Mutating an antibody Fv against a Hyphomicrobiales DNA-binding protein

The target is a DNA-binding protein from Hyphomicrobiales: MHSVEYVRRRQAAEHLRAKFGVGSPATLAKLATLGGGPIYQKLGRIPVYRFEDLDRWAVAKIGPAQKSSSEMASQSLLNEGTASR

The starting antibody Fv, numbered sequentially along each chain: VH: EVQLVQSGAEVKKPGESLKISCKGSGYTFTSGGIGWVRQMPGKGLEWMGIIWPYDSDTRYSPSFQGQVTISADKSISTAYLQWSSLKASDTAMYYCARIVLGIGRPPIVIWGQGTMVTVSS VL: DIQMTQSPSTLSASVGDRVTITCRASQSVGNFLAWYQQRPGKAPKLLIYKASNLQSGVPSRFSGSGSGTEFTLTISSLQPDDFATYYCQHIDPLEWHFTFGQGTKVEIK

In silico complex, binder last:
Amino acid sequence: MHSVEYVRRRQAAEHLRAKFGVGSPATLAKLATLGGGPIYQKLGRIPVYRFEDLDRWAVAKIGPAQKSSSEMASQSLLNEGTASR
Amino acid sequence: EVQLVQSGAEVKKPGESLKISCKGSGYTFTSGGIGWVRQMPGKGLEWMGIIWPYDSDTRYSPSFQGQVTISADKSISTAYLQWSSLKASDTAMYYCARIVLGIGRPPIVIWGQGTMVTVSS
Amino acid sequence: DIQMTQSPSTLSASVGDRVTITCRASQSVGNFLAWYQQRPGKAPKLLIYKASNLQSGVPSRFSGSGSGTEFTLTISSLQPDDFATYYCQHIDPLEWHFTFGQGTKVEIK
């Protein structure tokens, strides 16, 4: 239902939290540096996200029981960010 | 502690309008979606749709698109299910539920007590 | 459109029995499947999420298994509180379209 609208990390995190119960601006920032986070682009120096890319990334992390080391690291960061809210 | 309290039972006639409510308490209402489920007498559960009160994003099941309106007023922590013109086939129990799917955590699914709607001549 | 078909539609059992309910999806749903219990006159209660994970507060006699197109809910030793109707539910997390099976009523023998 969302258009091709772009949002900053605060809104992106709020979106992920409302639908999937995980995410914070700090977690998204860490994932942008480490990899394994949602696809983003930059408007100047500002990271921006599409809701569709956030949703696809989140759904991929729900996935099967067995995960790669990179996916497990991403999952830990998500859980850590949720716990700090 | 977290609760969804639905409005009381309704007895209506065909052609009348109706708006039933689902009030959340004990949590930040903008945290999670409010889904609606229909259960016709003696029948199973049917998904109707969901709204996210934080931005009013609304998704309908194809079977209910255009048949009902789902809305929310986050200032009073309340979601609504609305018909413009009731039919006898709208006779059912209607449940609301707070839903967060969860990643790396269990989902949150908290149900209201249900609202019985009876539509008869 | 994904169809969820449960079997059996009705099951008669005694306290202490092992009960197995099957849910079949018309196409693969991965592990995006949940199981619900509904007692007469009550709201549904989530038992199992992501096919095999037990929700908090649900007794360990309940278990779920399966992936793809075929799923099973098992009650290892049926208790008096377990006489209820059980629903499987597919969750499409991108479209937020949920599909319930038709239900399985577990009755006292």

All structures and binding outcomes here are computed, not measured.

Q: What is the expected effect of heavy-chain p.Gly32Asn + p.Asp55Thr + p.Thr58Asp on binding?

A: They are expected to diminish it, so the starting Fv remains the template, the best design so far. In that template, heavy-chain Gly32 grazes target Ala18, heavy-chain Asp55 hydrogen-bonds to target His2, and heavy-chain Thr58 has no consistent partner. The mutant cannot be placed reliably on the target, and the loss cannot be assigned to any one mutation.

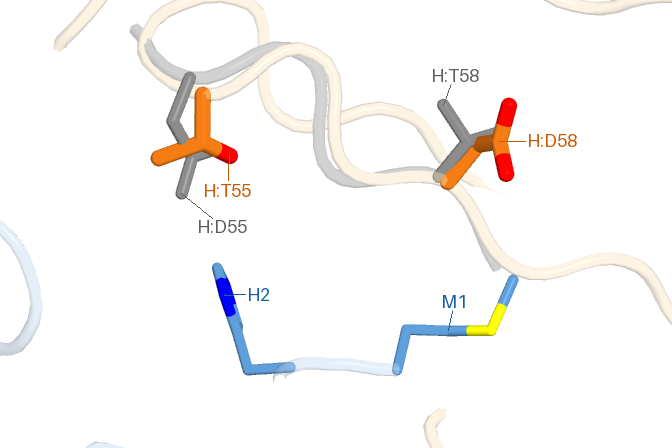
Heavy-chain p.Asp55Thr + p.Thr58Asp overlaid on the template's pose near target Met1 and His2, with old side chains gray, new ones orange and target residues blue. Each close-up shows one of several predicted models, with close polar atoms joined by dashes; the text follows the consensus of the predictions, so the two can differ.

Q: Does light-chain p.Lys50Leu give the target a stronger partner than the template?

A: Yes, a stronger partner is predicted, and it becomes the template. In CDR-L2, Lys50 rests against target Ile62 and hydrogen-bonds to its backbone. Leucine gives up the bond but keeps the packing. A nonpolar side chain probably suits that isoleucine better than a charged one, which is costly to shield from water.

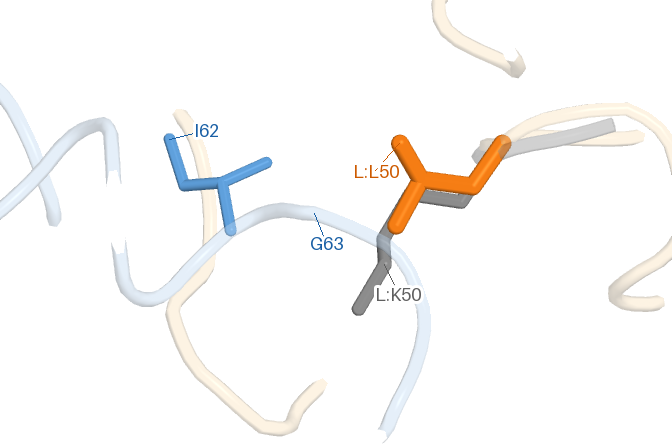
Light-chain p.Lys50Leu beside target Ile62 and Gly63.

Q: Does heavy-chain p.Leu101Tyr improve recognition of the target?

A: No, predicted recognition is about the same, and the template stays. Leu101, in CDR-H3, lies against target Phe20 and makes a backbone hydrogen bond with target Lys19. Tyrosine loses that bond but touches both Phe20 and Ile62 of the target. Meanwhile, heavy-chain Gly102 and Gly104 gain backbone bonds with target Gly63, and heavy-chain Ile103 gains contact with target Ile62. The gains and the loss may roughly cancel.

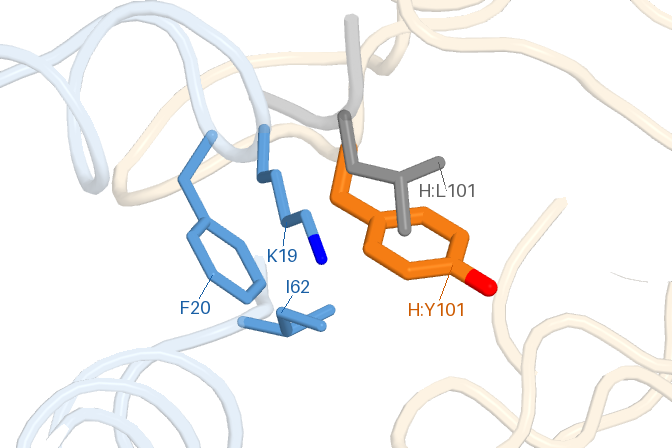
Heavy-chain p.Leu101Tyr with target Lys19, Phe20 and Ile62.

Q: Does heavy-chain p.Asp57Glu + light-chain p.Lys50Leu's position changed again, as p.Leu50Ile, make the antibody bind better?

A: Yes, predicted binding goes up, and both mutations are carried forward. Heavy-chain Glu57, in CDR-H2, keeps the salt bridge to target Lys19, and light-chain Ile50 stays against target Ile62, which light-chain Pro93 now also reaches. The longer acid may meet the lysine more comfortably, or the reshaped nonpolar side chain may fit more snugly. This design does not separate the two.

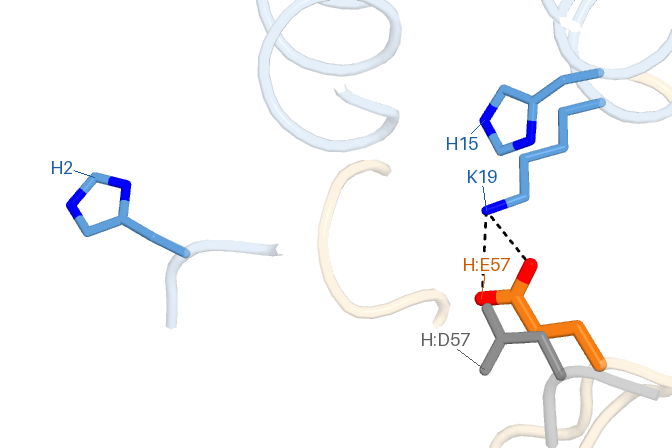
Heavy-chain p.Asp57Glu with target His2, His15 and Lys19.

Q: How is heavy-chain p.Arg105Trp expected to affect binding?

A: It is expected to diminish binding greatly, so the template keeps arginine. This CDR-H3 residue hydrogen-bonds to target Asn79, whereas tryptophan only leans against it. That polar stretch of target helix seems to prefer a flexible, charged hydrogen-bond donor to a bulky ring.

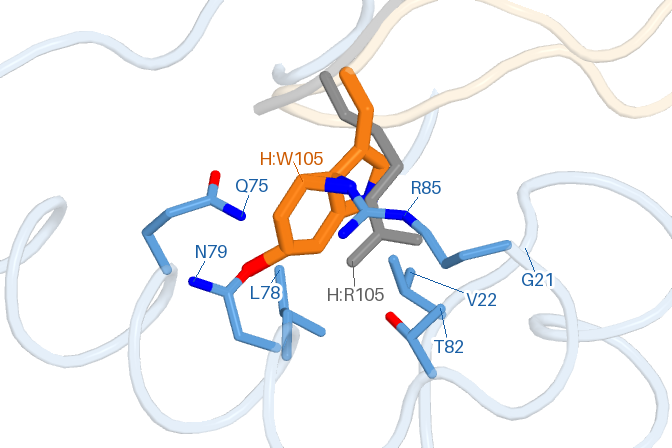
Heavy-chain p.Arg105Trp among target residues including Gln75, Leu78, Asn79, Thr82 and Arg85.

Q: Would heavy-chain p.Gly32Ser give the target a stronger partner?

A: Yes, the modelled partner is stronger and becomes the template. Gly32, in CDR-H1, has a backbone hydrogen bond with target Ala18, which serine only brushes. Elsewhere, heavy-chain Arg105 gains a hydrogen bond to target Thr82, while light-chain Leu94 loses contact with target Arg56. These contacts do not clearly explain the gain, though serine, being less flexible than glycine, may steady the loop.

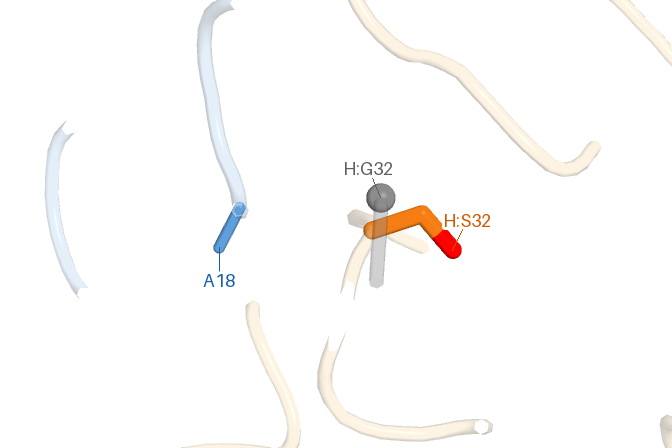
Heavy-chain p.Gly32Ser next to target Ala18.

Q: Does heavy-chain p.Leu101Asn + light-chain p.Pro93Met confer improved recognition?

A: No, predicted recognition worsens sharply, and neither mutation is kept. In the template, heavy-chain Leu101 touches target Phe20 and Ile62 and bonds to the backbone of target Lys19. Light-chain Pro93, in CDR-L3, covers target Val59 and Ile62. The mutant has no dependable binding pose. A polar amide may suit this greasy patch poorly, or losing proline may loosen CDR-L3.

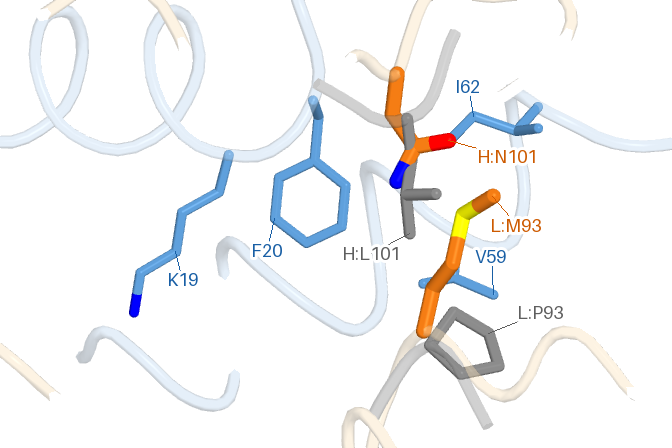
Heavy-chain p.Leu101Asn + light-chain p.Pro93Met with target Lys19, Phe20, Val59 and Ile62.

Q: Does the antibody bind better with heavy-chain p.Glu57Thr + p.Gly104Val + p.Arg105Thr?

A: No, it is predicted to bind far worse, and the template stands. Heavy-chain Glu57 contacts target His2 and forms the salt bridge with target Lys19. Heavy-chain Gly104 and Arg105 both bond to the backbone of target Gly63, and between them hydrogen-bond to target Gln75, Asn79 and Thr82. No convincing pose emerges for the mutant. Short threonines may fail to replace the long charged side chains, and valine may strain the loop, but their shares of the loss are unknown.

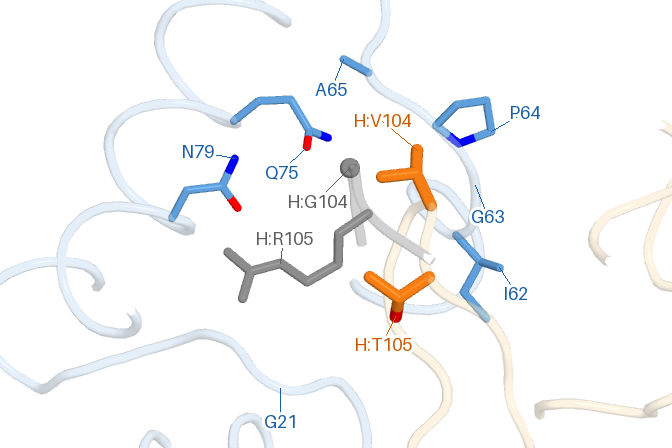
Heavy-chain p.Gly104Val + p.Arg105Thr overlaid on the template's pose, near target residues including Gly63, Gln75 and Asn79.

Q: What should we expect from heavy-chain p.Val100Trp + p.Gly102Gln?

A: Binding is expected to fall steeply, so the pair is dropped. In the template, Val100 sits against target Phe20 and Gly102 bonds to the backbone of target Gly63. Tryptophan instead meets target Arg17, Gly21 and Arg85, hydrogen-bonding to the Arg17 backbone, while glutamine only skims target Phe20 and Gly21. Heavy-chain Leu101 loses its hold on target Lys19 and Phe20, and heavy-chain Tyr54 leaves target Gln11. Although heavy-chain Ile103 gains a backbone bond with target Phe20, the disturbed packing around that ring plausibly outweighs the new contacts.

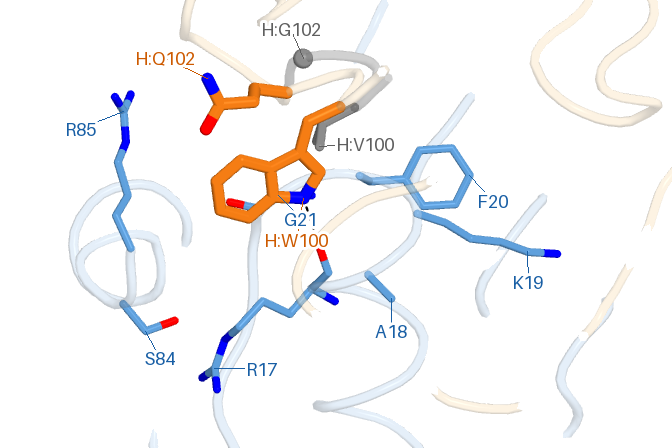
Heavy-chain p.Val100Trp + p.Gly102Gln with target residues including Arg17, Phe20, Gly21 and Arg85.

Q: Does heavy-chain p.Leu101Ile make a stronger partner than the template?

A: No, a much weaker one is predicted, and leucine stays. Leucine touches target Phe20 and Ile62 and bonds to the backbone of target Lys19, but its isomer yields no trustworthy pose. Since the larger tyrosine is tolerated in an earlier template, shape is a likelier cause than size. Isoleucine branches right beside the backbone, which may distort CDR-H3.

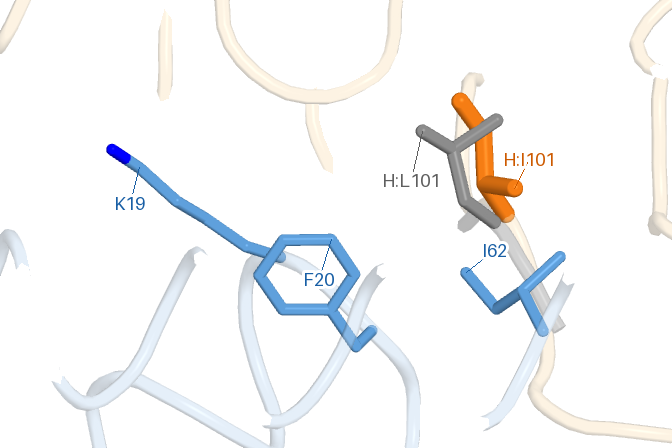
Heavy-chain p.Leu101Ile with target Lys19, Phe20 and Ile62.

Q: Is recognition improved by heavy-chain p.Trp52Phe?

A: No, computed recognition is essentially unaffected, and the template is unchanged. Trp52, in CDR-H2, lies against target Ala18 and Lys19, and phenylalanine keeps only the lysine contact. Heavy-chain Tyr54 also loses target Gln11, and heavy-chain Arg105 loses its bond to target Thr82. A smaller ring appears sufficient, perhaps because it still covers the lysine's hydrocarbon stem.

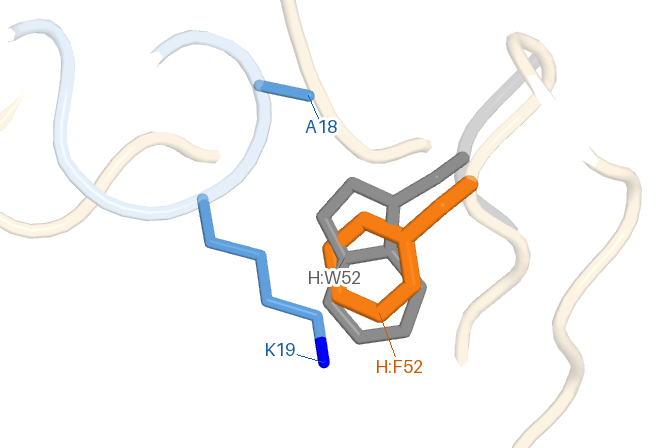
Heavy-chain p.Trp52Phe beside target Ala18 and Lys19.

Q: Does heavy-chain p.Ser31Asn + heavy-chain p.Trp52Asp + light-chain p.Phe32Tyr make binding better?

A: No, modelled binding is far worse, and none of these is kept. In the template, heavy-chain Ser31 brushes target Arg17 and Ala18, heavy-chain Trp52 covers target Ala18 and Lys19, and light-chain Phe32, in CDR-L1, meets target Ile62. The mutant's placement is too uncertain to read contacts from. Losing the ring at heavy-chain position 52 is a reasonable suspect, but the other mutations could also contribute.

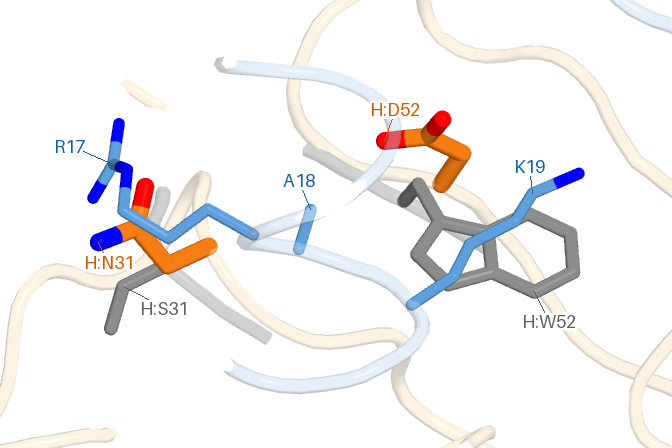
Heavy-chain p.Trp52Asp + p.Ser31Asn overlaid on the template's pose near target Arg17, Ala18 and Lys19.

Q: What is the expected effect of heavy-chain p.Trp52Phe + heavy-chain p.Asp55Asn + light-chain p.Leu94Tyr?

A: They are expected to enhance binding, and all three enter the template. Light-chain Leu94, in CDR-L3, touches target Asp55 and Val59, and tyrosine extends that contact to target Arg56. Heavy-chain Phe52 keeps target Lys19 but not Ala18, heavy-chain position 55 has no stable contact before or after, and heavy-chain Tyr54 gains packing against target His15. Tyrosine's broad ring and polar tip may suit the partly charged target helix, though no design isolates that mutation.

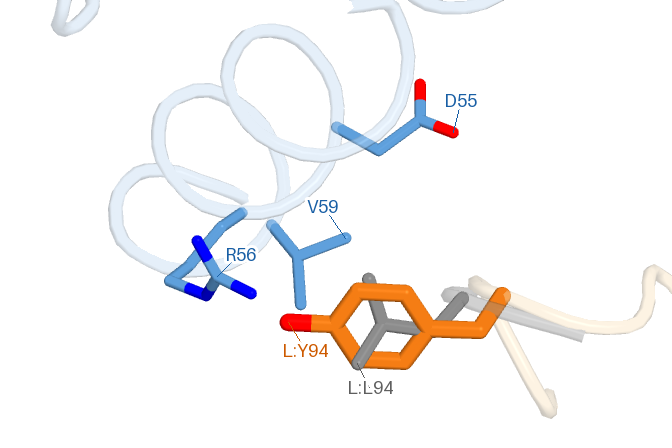
Light-chain p.Leu94Tyr with target Asp55, Arg56 and Val59.

Q: Does the target get a stronger partner from heavy-chain p.Gly104Asn?

A: No, an equivalent one is predicted, so glycine stays. Gly104 uses its backbone to bond with target Gly63 and Gln75. Asparagine still bonds with both, adds a backbone bond with target Lys61, and nestles against target Ala65 and Gln75. The extra contacts bring no clear benefit, possibly because fixing a polar side chain in place has its own cost.

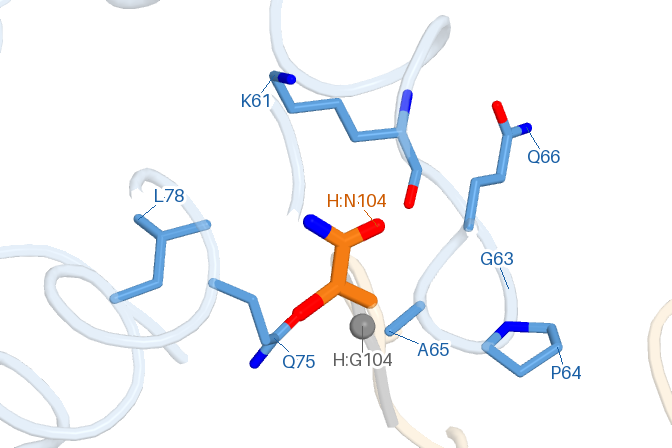
Heavy-chain p.Gly104Asn among target residues including Lys61, Gly63, Ala65 and Gln75.

Q: Does heavy-chain p.Gly102Glu confer better recognition of the target?

A: No, predicted recognition hardly changes, and the template is retained. Glutamate trades glycine's backbone bond with target Gly63 for a salt bridge with target Arg85, and heavy-chain Gly104 gains a backbone bond with target Ala65. However, heavy-chain Arg105 now lies near the like-charged target Arg85, and light-chain Pro93 and Tyr94 lose target Ile62 and Arg56, respectively. These costs may offset the new attraction.

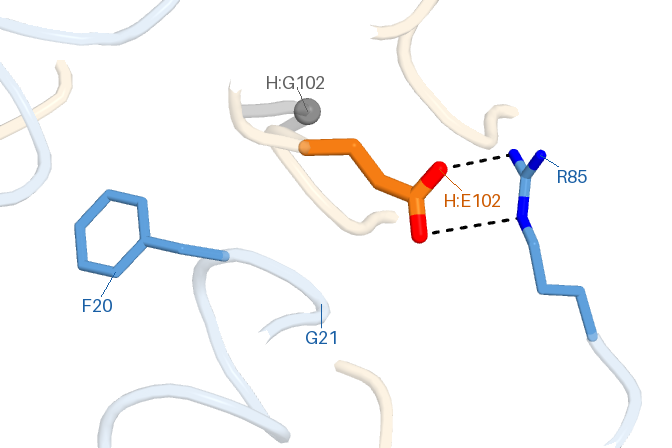
Heavy-chain p.Gly102Glu with target Phe20, Gly21 and Arg85.

Q: Does heavy-chain p.Thr30Ser make the antibody bind better?

A: No, computed binding stays about the same, and threonine is kept. Either residue at this CDR-H1 position only grazes target Ala18, so the methyl group probably matters little. Heavy-chain Ile103 gains a backbone bond with target Phe20, without evident benefit.

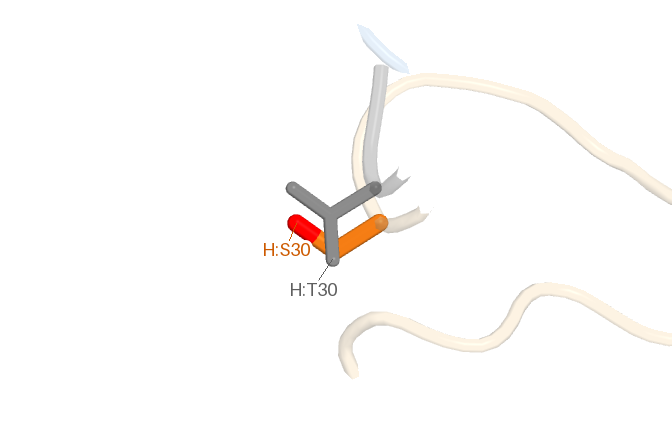
Heavy-chain p.Thr30Ser, with no target residue near enough to be drawn.

The best design overall carries heavy-chain p.Gly32Ser + p.Trp52Phe + p.Asp55Asn + p.Asp57Glu and light-chain p.Lys50Ile + p.Leu94Tyr. It is predicted to bind far better than the starting Fv, with moderate confidence in the modelled interface.

Its sequence: VH: EVQLVQSGAEVKKPGESLKISCKGSGYTFTSSGIGWVRQMPGKGLEWMGIIFPYNSETRYSPSFQGQVTISADKSISTAYLQWSSLKASDTAMYYCARIVLGIGRPPIVIWGQGTMVTVSS VL: DIQMTQSPSTLSASVGDRVTITCRASQSVGNFLAWYQQRPGKAPKLLIYIASNLQSGVPSRFSGSGSGTEFTLTISSLQPDDFATYYCQHIDPYEWHFTFGQGTKVEIK

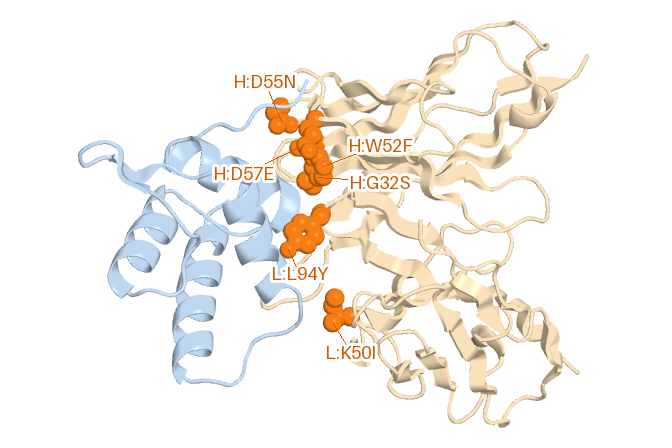
The whole final complex, with the target pale blue, the antibody pale orange and side chains that differ from the start as orange spheres.

The predictions favor a binder that covers target Phe20, Val59 and Ile62 with nonpolar side chains. Heavy-chain Val100, Leu101 and Ile103 do this together with light-chain Phe32, Ile50, Pro93 and Trp96. At light-chain position 50, an aliphatic residue is favored over lysine. At target Lys19, the favored designs pair an aromatic ring at heavy-chain position 52 with an acid at 57, while heavy-chain Tyr54 lies along target Glu14, His15 and Ala18.

Around that core, the predictions favor CDR-H3 backbone bonds to target Gly63, heavy-chain Arg105 reaching target Asn79 and Thr82, and serine over glycine at heavy-chain position 32. Tyrosine at light-chain position 94 is supported only as part of a combination. They argue against isoleucine at heavy-chain position 101 and tryptophan at 105. Less specifically, they disfavor combinations that enlarge heavy-chain Val100 or put small polar residues at heavy-chain position 52 or 101. Extra polar contacts from heavy-chain positions 102 and 104 can be tolerated, but bring no predicted gain in binding.